Client: My target is a cyclic nucleotide-binding domain-containing protein from Actinomycetota. The site mixes greasy methionines and leucines with charged arginines and carboxylates. How does a small helical binder cover the grease without stranding those charges away from water?

The target sequence is: MVAKTPVEMLAAVDLFTVLTKKEVKKIHDAGKDVQFRAGRTIVSEGETGVGFHLIMQGKAKVTVNGRLRATLGPGDYFGEMAIIDRGPRSATVTAETDVQTLGIASWDFMPVLSENFEMCRKIMVELSRRLRGAEKSLTH

The starting binder, 78 residues long, is: DSFFSGFSKEILEILEEALRAVKKYKKSSKSSSDDTDELFKKFKSLYKDVKNGKFKNKKEIFIKLIKLIFKLLKLLRN

Backbone model:
């Protein structure tokens, strides 16, 4: 299987599946290439974070309260909620190998959204769909 | 214009859904938290602003609503 392009990988992120490739490219272009050496902590549980990271190369591990919860590789991402709004990280992510990410901060993402009304509407509709799903879970 | 009219209707429907969800969460959670009450007030205020046309531009409304829905989703996942 041929590796996906950064834009193709970003388009597979749940929140962005409602967007066209052209729209996702605008989000991609607002991001930055970020490198982490093996052993580096990328984000720390409890610290205020402002960025989304899509792993382009390498492996990272996710721990919560010191316990391993997941291993992330190319195409995996974390901080989806931080791309919209700031908040404490719910987990620690550590580079297991050298890691390259596409990093997108909320202050870089939100202007892209506000400058494109159709993209903004699509994101709102998707969030509304998630809200309806979460509301149904309350009745169970 | 017609785009603006459709925009307001769609936004009001989403706000009504959000207000219902917050009320439902408050009942099911058994806890009265200041965060839940604050969130309800913010949704209600935004609803009134949209309904009465009290906004300068559409992007202001989109941004406010996106942030509020995201906060509600965070609350509902707990």

Consultant: It has to match each patch in both shape and polarity. Every structure and binding effect we discuss is computed, and none is measured. The binder meets the target with its first and third helices. Mutations are always in the binder, and each step is compared with the parent sequence, the best design up to that point.

Client: What happens with E10W and L73D?

Consultant: The variant is predicted to bind far worse. In the parent, binder E10 forms a salt bridge with target R121, and L73 lies against target R130 and L131. The variant has no reliable placement on the target. Losing the ion pair or putting a carboxylate beside a leucine could each be costly, and this step cannot separate them.

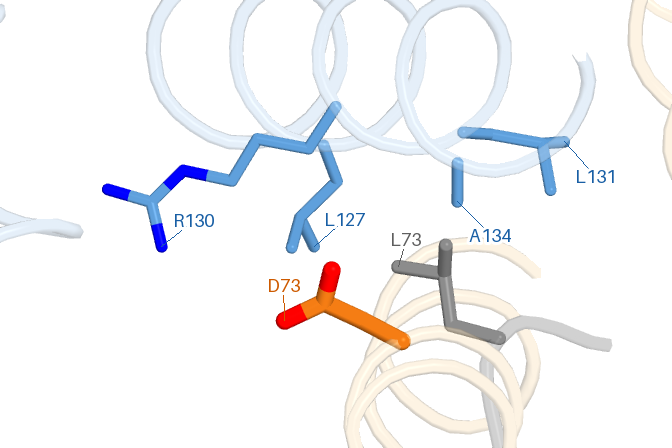
L73D beside target L127, R130, L131 and A134, with the old side chain gray, the new one orange and target residues blue. In every panel, a dashed line is a polar contact in that particular model; the text goes by what most predictions agree on, which may be fewer bonds.

Client: And L76R, on the third helix?

Consultant: It is inferior by the score. Leucine touches target A134 and L138, whereas arginine turns to L131 and hydrogen-bonds to the backbone of R130 and L131. Binder I69 gains L131, but A21 loses target E135, and K24 and Y25 lose L138. The new hydrogen bonds apparently do not repay the loss of nonpolar cover at this end.

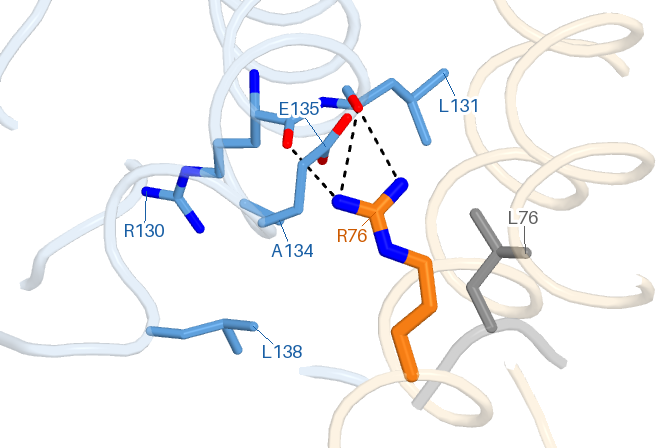
L76R with target R130, L131, A134, E135 and L138.

Client: How about E17N, K59V and I66S together?

Consultant: Predicted binding is about the same. Asparagine gives up the hydrogen bond to target S128 and the salt bridge to R132. Valine keeps target S114 but loses F117, and serine only grazes I84 and L127, which isoleucine covers along with M124. Binder F62 picks up target I84 and I123, which may compensate.

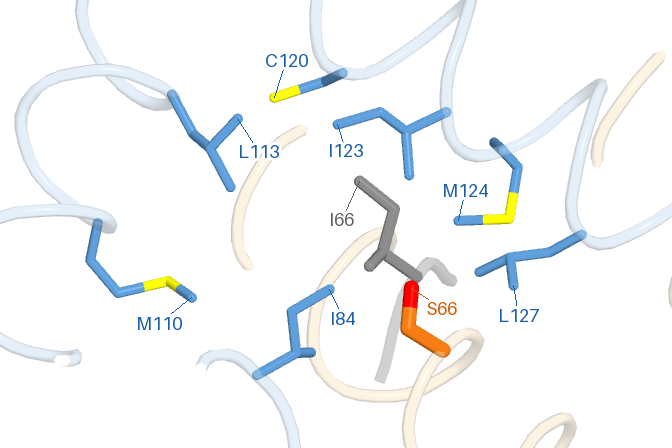
I66S among target I84, M110, L113, C120, I123, M124 and L127.

Client: What do E10L, L65F and L72F do?

Consultant: They make the design less likely to bind, by the model. Binder E10 can no longer pair with target R121, and rigid rings replace the leucines resting on target M124 and L131. Crowding is plausible, but the predicted arrangement is too uncertain to blame any one mutation.

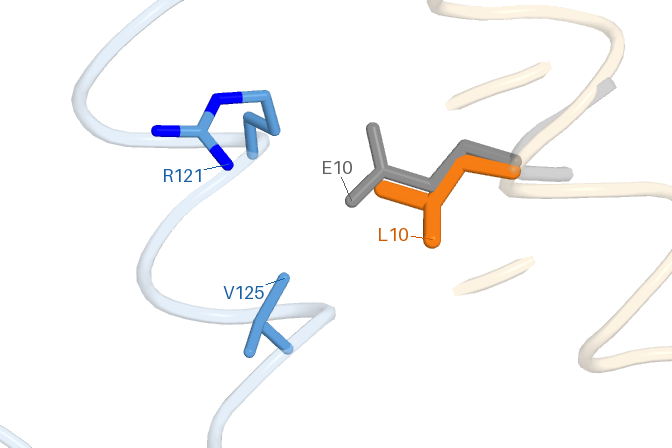
E10L near target R121 and V125, with the variant laid onto the parent's pose.

Client: Take K71R with R77Q.

Consultant: The score is essentially unchanged. Either lysine or arginine at binder position 71 just brushes target D85. Binder R77 skims target M81, and glutamine makes no lasting contact. Little is gained or lost at these fringe positions, so the parent stays.

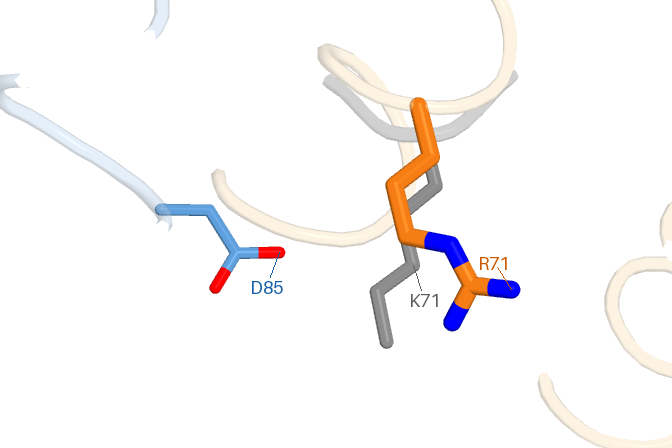
K71R near target D85.

Client: What about K59H alone?

Consultant: It is predicted to bind about as well as the parent. Histidine keeps lysine's contacts with target S114 and F117, adds C120, and hydrogen-bonds to the backbone of L113 and S114. These additions bring no evident advantage, perhaps because the groups involved give up hydrogen bonds to water.

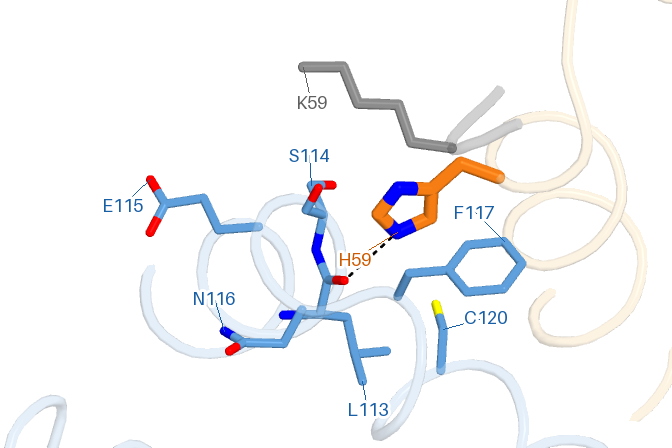
K59H beside target L113, S114, E115, N116, F117 and C120.

Client: How do A21L, K71E and L73F fare?

Consultant: This combination is predicted to bind worse. It enlarges the alanine facing target E135, puts a negative charge near target D85, and sets a ring where leucine meets R130 and L131. The model cannot settle on a pose, so crowding and repulsion remain conjectures.

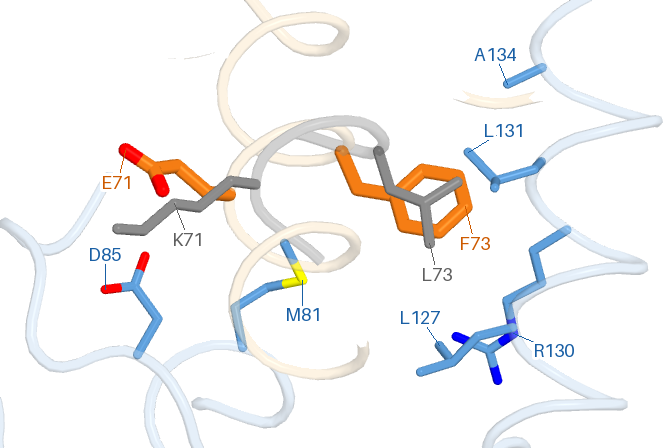
L73F and K71E with target M81, D85, L127, R130, L131 and A134.

Client: And S28D with L73T?

Consultant: By the score, that pair is far inferior, and its position on the target is uncertain. Binder S28 hardly reaches target L138, while L73 sits firmly against R130 and L131. I suspect the shorter, more polar threonine, though the added aspartate is not excluded.

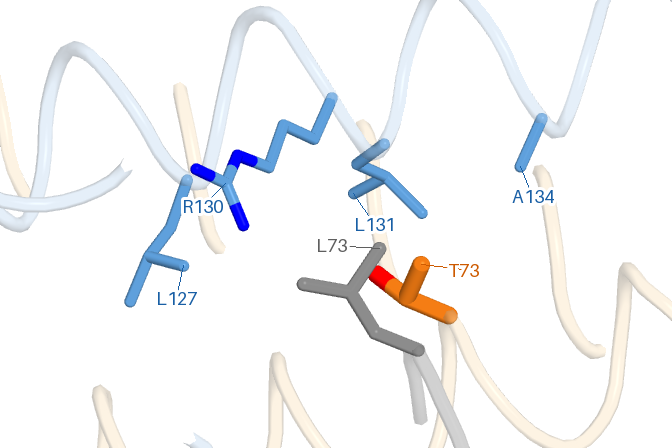
L73T facing target L127, R130, L131 and A134.

Client: Suppose we take A21H and K59I.

Consultant: The model rates it less likely to bind. Histidine keeps alanine's contact with target E135, adds a hydrogen bond to it and reaches L131. Isoleucine retains target S114 and F117. Meanwhile binder E17 loses its bonds to target S128 and R132, possibly disturbed by the histidine one turn away. That is an incomplete explanation, since the E17N variant also loses them and holds level.

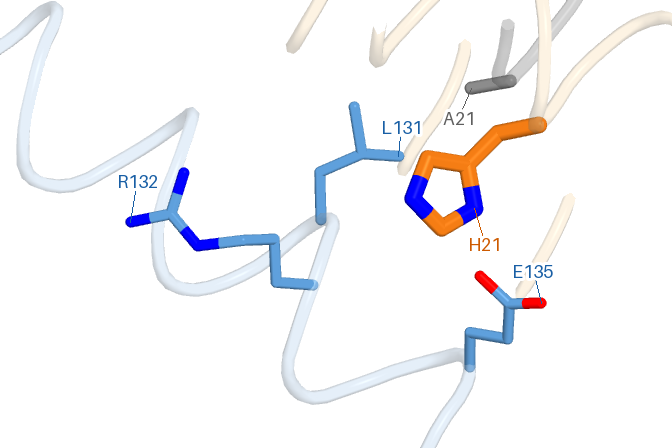
A21H beside target L131, R132 and E135.

Client: What does L76M do?

Consultant: It is predicted to bind better, and it becomes the parent sequence. Methionine touches target A134 and L138, just as leucine does, so the contacts do not explain the gain. Its flexible, unbranched chain may fit more comfortably while preserving the nonpolar cover that arginine abandons.

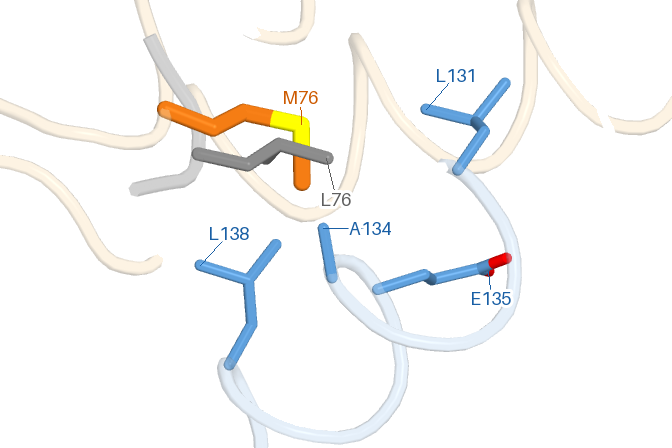
L76M with target L131, A134, E135 and L138.

Client: On that parent, what about L65Y, L72I and L73A?

Consultant: The design becomes far less likely to bind, by the model, and no trustworthy complex emerges. The original leucines cover target M124, R130 and L131. Tyrosine adds bulk, isoleucine moves the branch toward the backbone, and alanine removes most of a side chain. Any of these could spoil the fit.

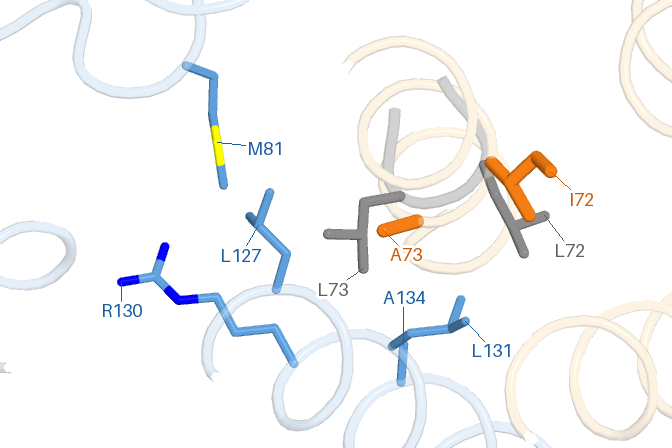
L73A and L72I with target M81, L127, R130, L131 and A134.

Client: How about K59E, I66L and F70N?

Consultant: The score stays about level. Binder position 59 moves from target F117 to S114, and leucine at 66 keeps I123, M124 and L127 but loses I84. Asparagine gives up target L127, still touches M81 and I84, and hydrogen-bonds to the M81 backbone. Binder K67 and K74 gain target D85 and M81 respectively, while I11 loses M124 and I63 loses L113. The exchanges seem to cancel.

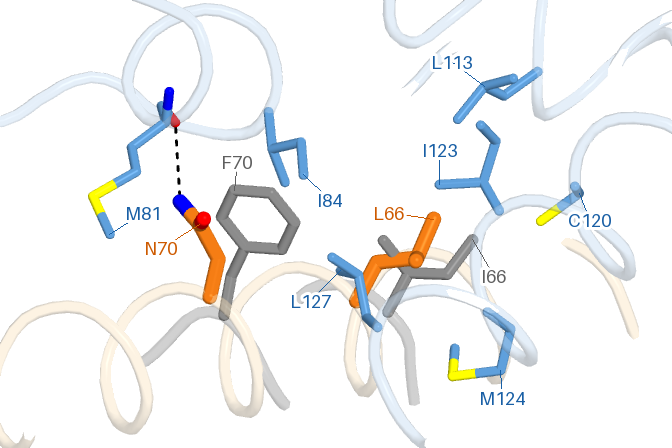
I66L and F70N among target M81, I84, L113, C120, I123, M124 and L127.

Client: And K59R, I66M and F70Y at those same positions?

Consultant: That set is predicted to bind worse. Arginine trades target F117 for S114, methionine trades I84 for L113, and tyrosine keeps M81 while losing I84 and L127. Binder I11, F62 and I63 also lose target M124, R121 and L113 respectively. Neither 66 nor 70 now covers target I84, which may contribute.

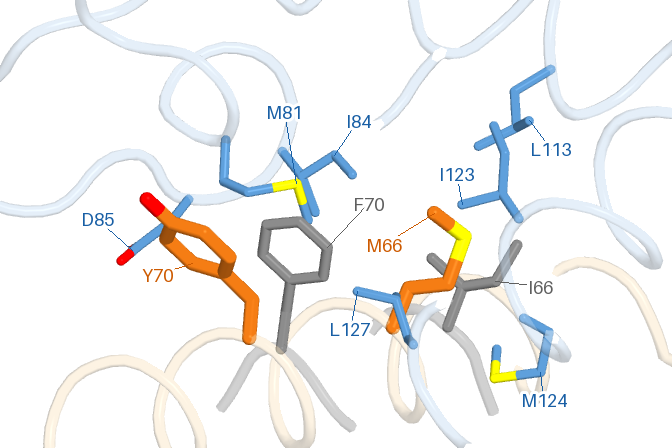
I66M and F70Y among target M81, I84, D85, L113, I123, M124 and L127.

Client: What comes of F3H, I14A and E17W?

Consultant: There is no clear change in predicted binding. Histidine lets go of target F117, and alanine scarcely reaches M124 and S128. Tryptophan lies against target R132 without glutamate's salt bridge or its hydrogen bond to S128, but it also removes a negative charge near E135. Binder K24 gains a salt bridge to target E135 and loses T139. Those electrostatic changes may offset the thinner packing.

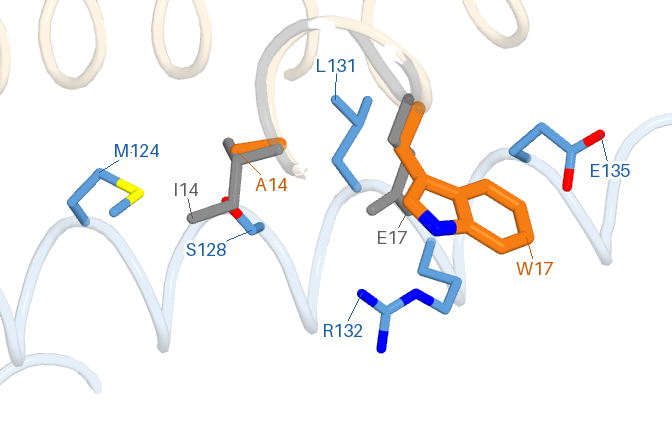
E17W and I14A with target M124, S128, L131, R132 and E135.

Client: What does I66L do by itself?

Consultant: Alone, it is inferior by the score. Leucine keeps target I84, M124 and L127 but misses I123, and binder I11 loses M124. The two side chains are isomers, so shape probably matters more than greasiness here. The effect seems to depend on the neighbors, since leucine and even serine at 66 appear in combinations that hold level.

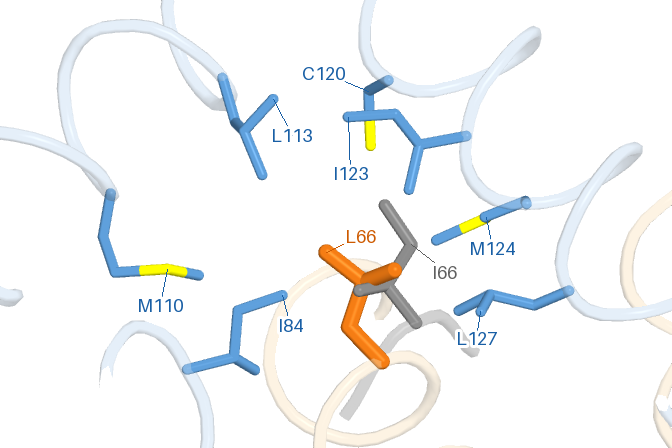
I66L among target I84, M110, L113, C120, I123, M124 and L127.

Client: Take E10D, K58I and I69F.

Consultant: Predicted binding is far worse, with no dependable pose to inspect. Aspartate keeps the charge but may be too short to reach target R121. Isoleucine replaces the lysine lying along target F117, and phenylalanine brings extra bulk to L127. Their separate effects are unknown.

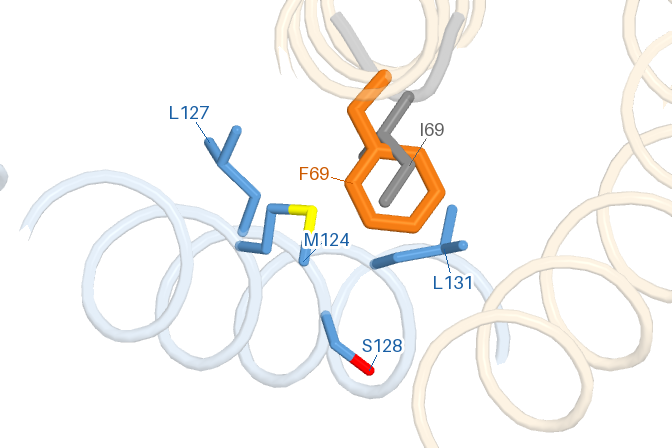
I69F facing target M124, L127, S128 and L131.

Client: What about F62Q and I69L?

Consultant: The pair is superior by the score, and both mutations join the parent sequence. Glutamine meets the same target residues as phenylalanine, namely F117, C120, R121 and M124, and leucine still touches L127. Binder I66 gains target C120, F70 gains L15 and L73 gains L127, while K24 loses T139. A slimmer residue at 62, or leucine's greater liking for helices, may let the third helix settle better, but neither mutation is tested alone.

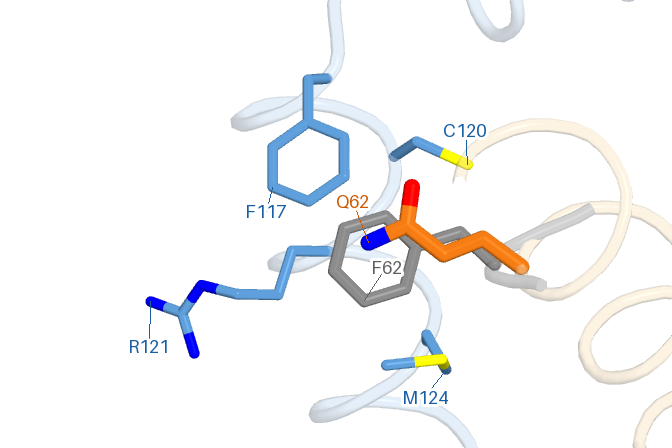
F62Q beside target F117, C120, R121 and M124.

Client: And K59T, F70I and K74R?

Consultant: This variant is more likely to bind, by the model, so all three carry forward. Threonine keeps the contacts with target S114 and F117 and the S114 backbone hydrogen bond that lysine makes in this parent, and adds C120. Isoleucine retains target M81, I84 and L127, exchanging L15 for D85. Where K74 only skims the surface, arginine forms a salt bridge with target D85 and a hydrogen bond to the P88 backbone. Binder K71 loses its own bridge to D85, and I66 gains target I123. Arginine's forked tip suits such a double attachment, though the credit belongs to the set.

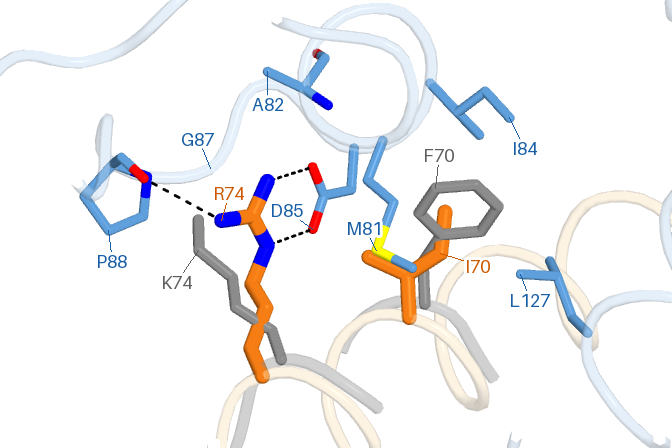
F70I and K74R with target M81, A82, I84, D85, G87, P88 and L127.

Client: What does K26M do?

Consultant: It leaves the score about where it is. Neither lysine nor methionine at this first-helix position keeps steady contact with the target, which probably explains the indifference. The parent keeps K26.

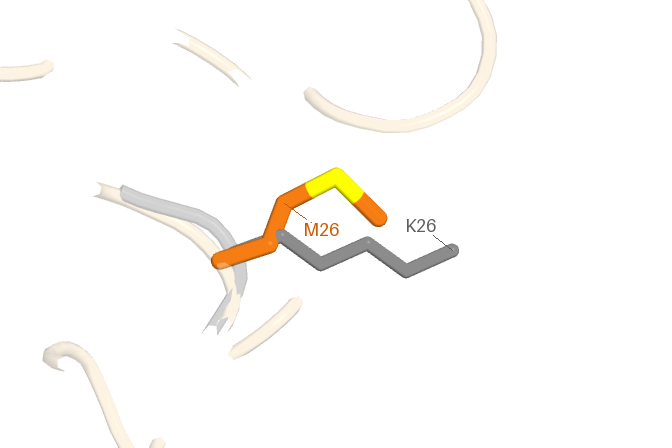
K26M, with no target residue close enough to be drawn.

Client: Which design comes out best overall?

Consultant: The one carrying K59T, F62Q, I69L, F70I, K74R and L76M. It is predicted to bind far better than the start, and its modelled interface is confident.

Its sequence is: DSFFSGFSKEILEILEEALRAVKKYKKSSKSSSDDTDELFKKFKSLYKDVKNGKFKNKTEIQIKLIKLLIKLLRLMRN

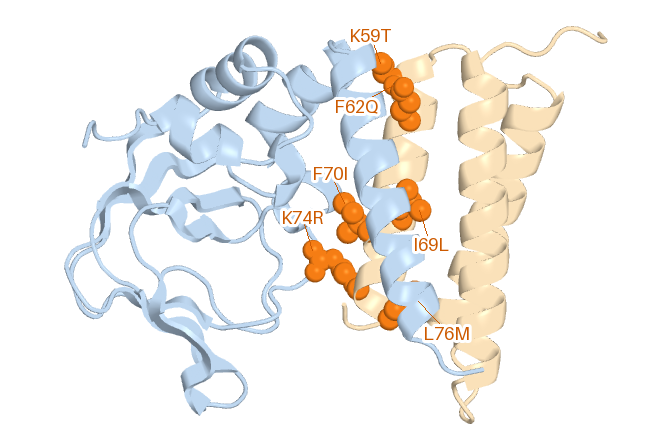
The whole final complex, with the target pale blue, the binder pale orange and side chains that differ from the start as orange spheres.

Client: So what does this target want from a binder?

Consultant: The predictions favor a mostly aliphatic face on the third helix. Binder I63, L65, I66, L69, I70, L72 and L73 cover a strip that includes target M81, I84, M110, L113, M124, L127 and L131. Isoleucine is preferred to leucine at 66 when nothing else changes. At 76, facing target A134 and L138, methionine is favored over leucine, and leucine over arginine. Position 62 needs no ring, since glutamine serves there alongside L69.

Around that strip, the favored design pairs binder E10 with target R121, R74 with D85, and E17 with R132, although position 17 appears tolerant. Binder T59 hydrogen-bonds to the target S114 backbone, but several other side chains are accommodated there.

The predictions argue against replacing E10 or L73, and against rings at 65, 69 or 72. Every variant with such a change fares worse, though each carries other mutations too. They also give no reason to chase extra hydrogen bonds at the expense of nonpolar fit.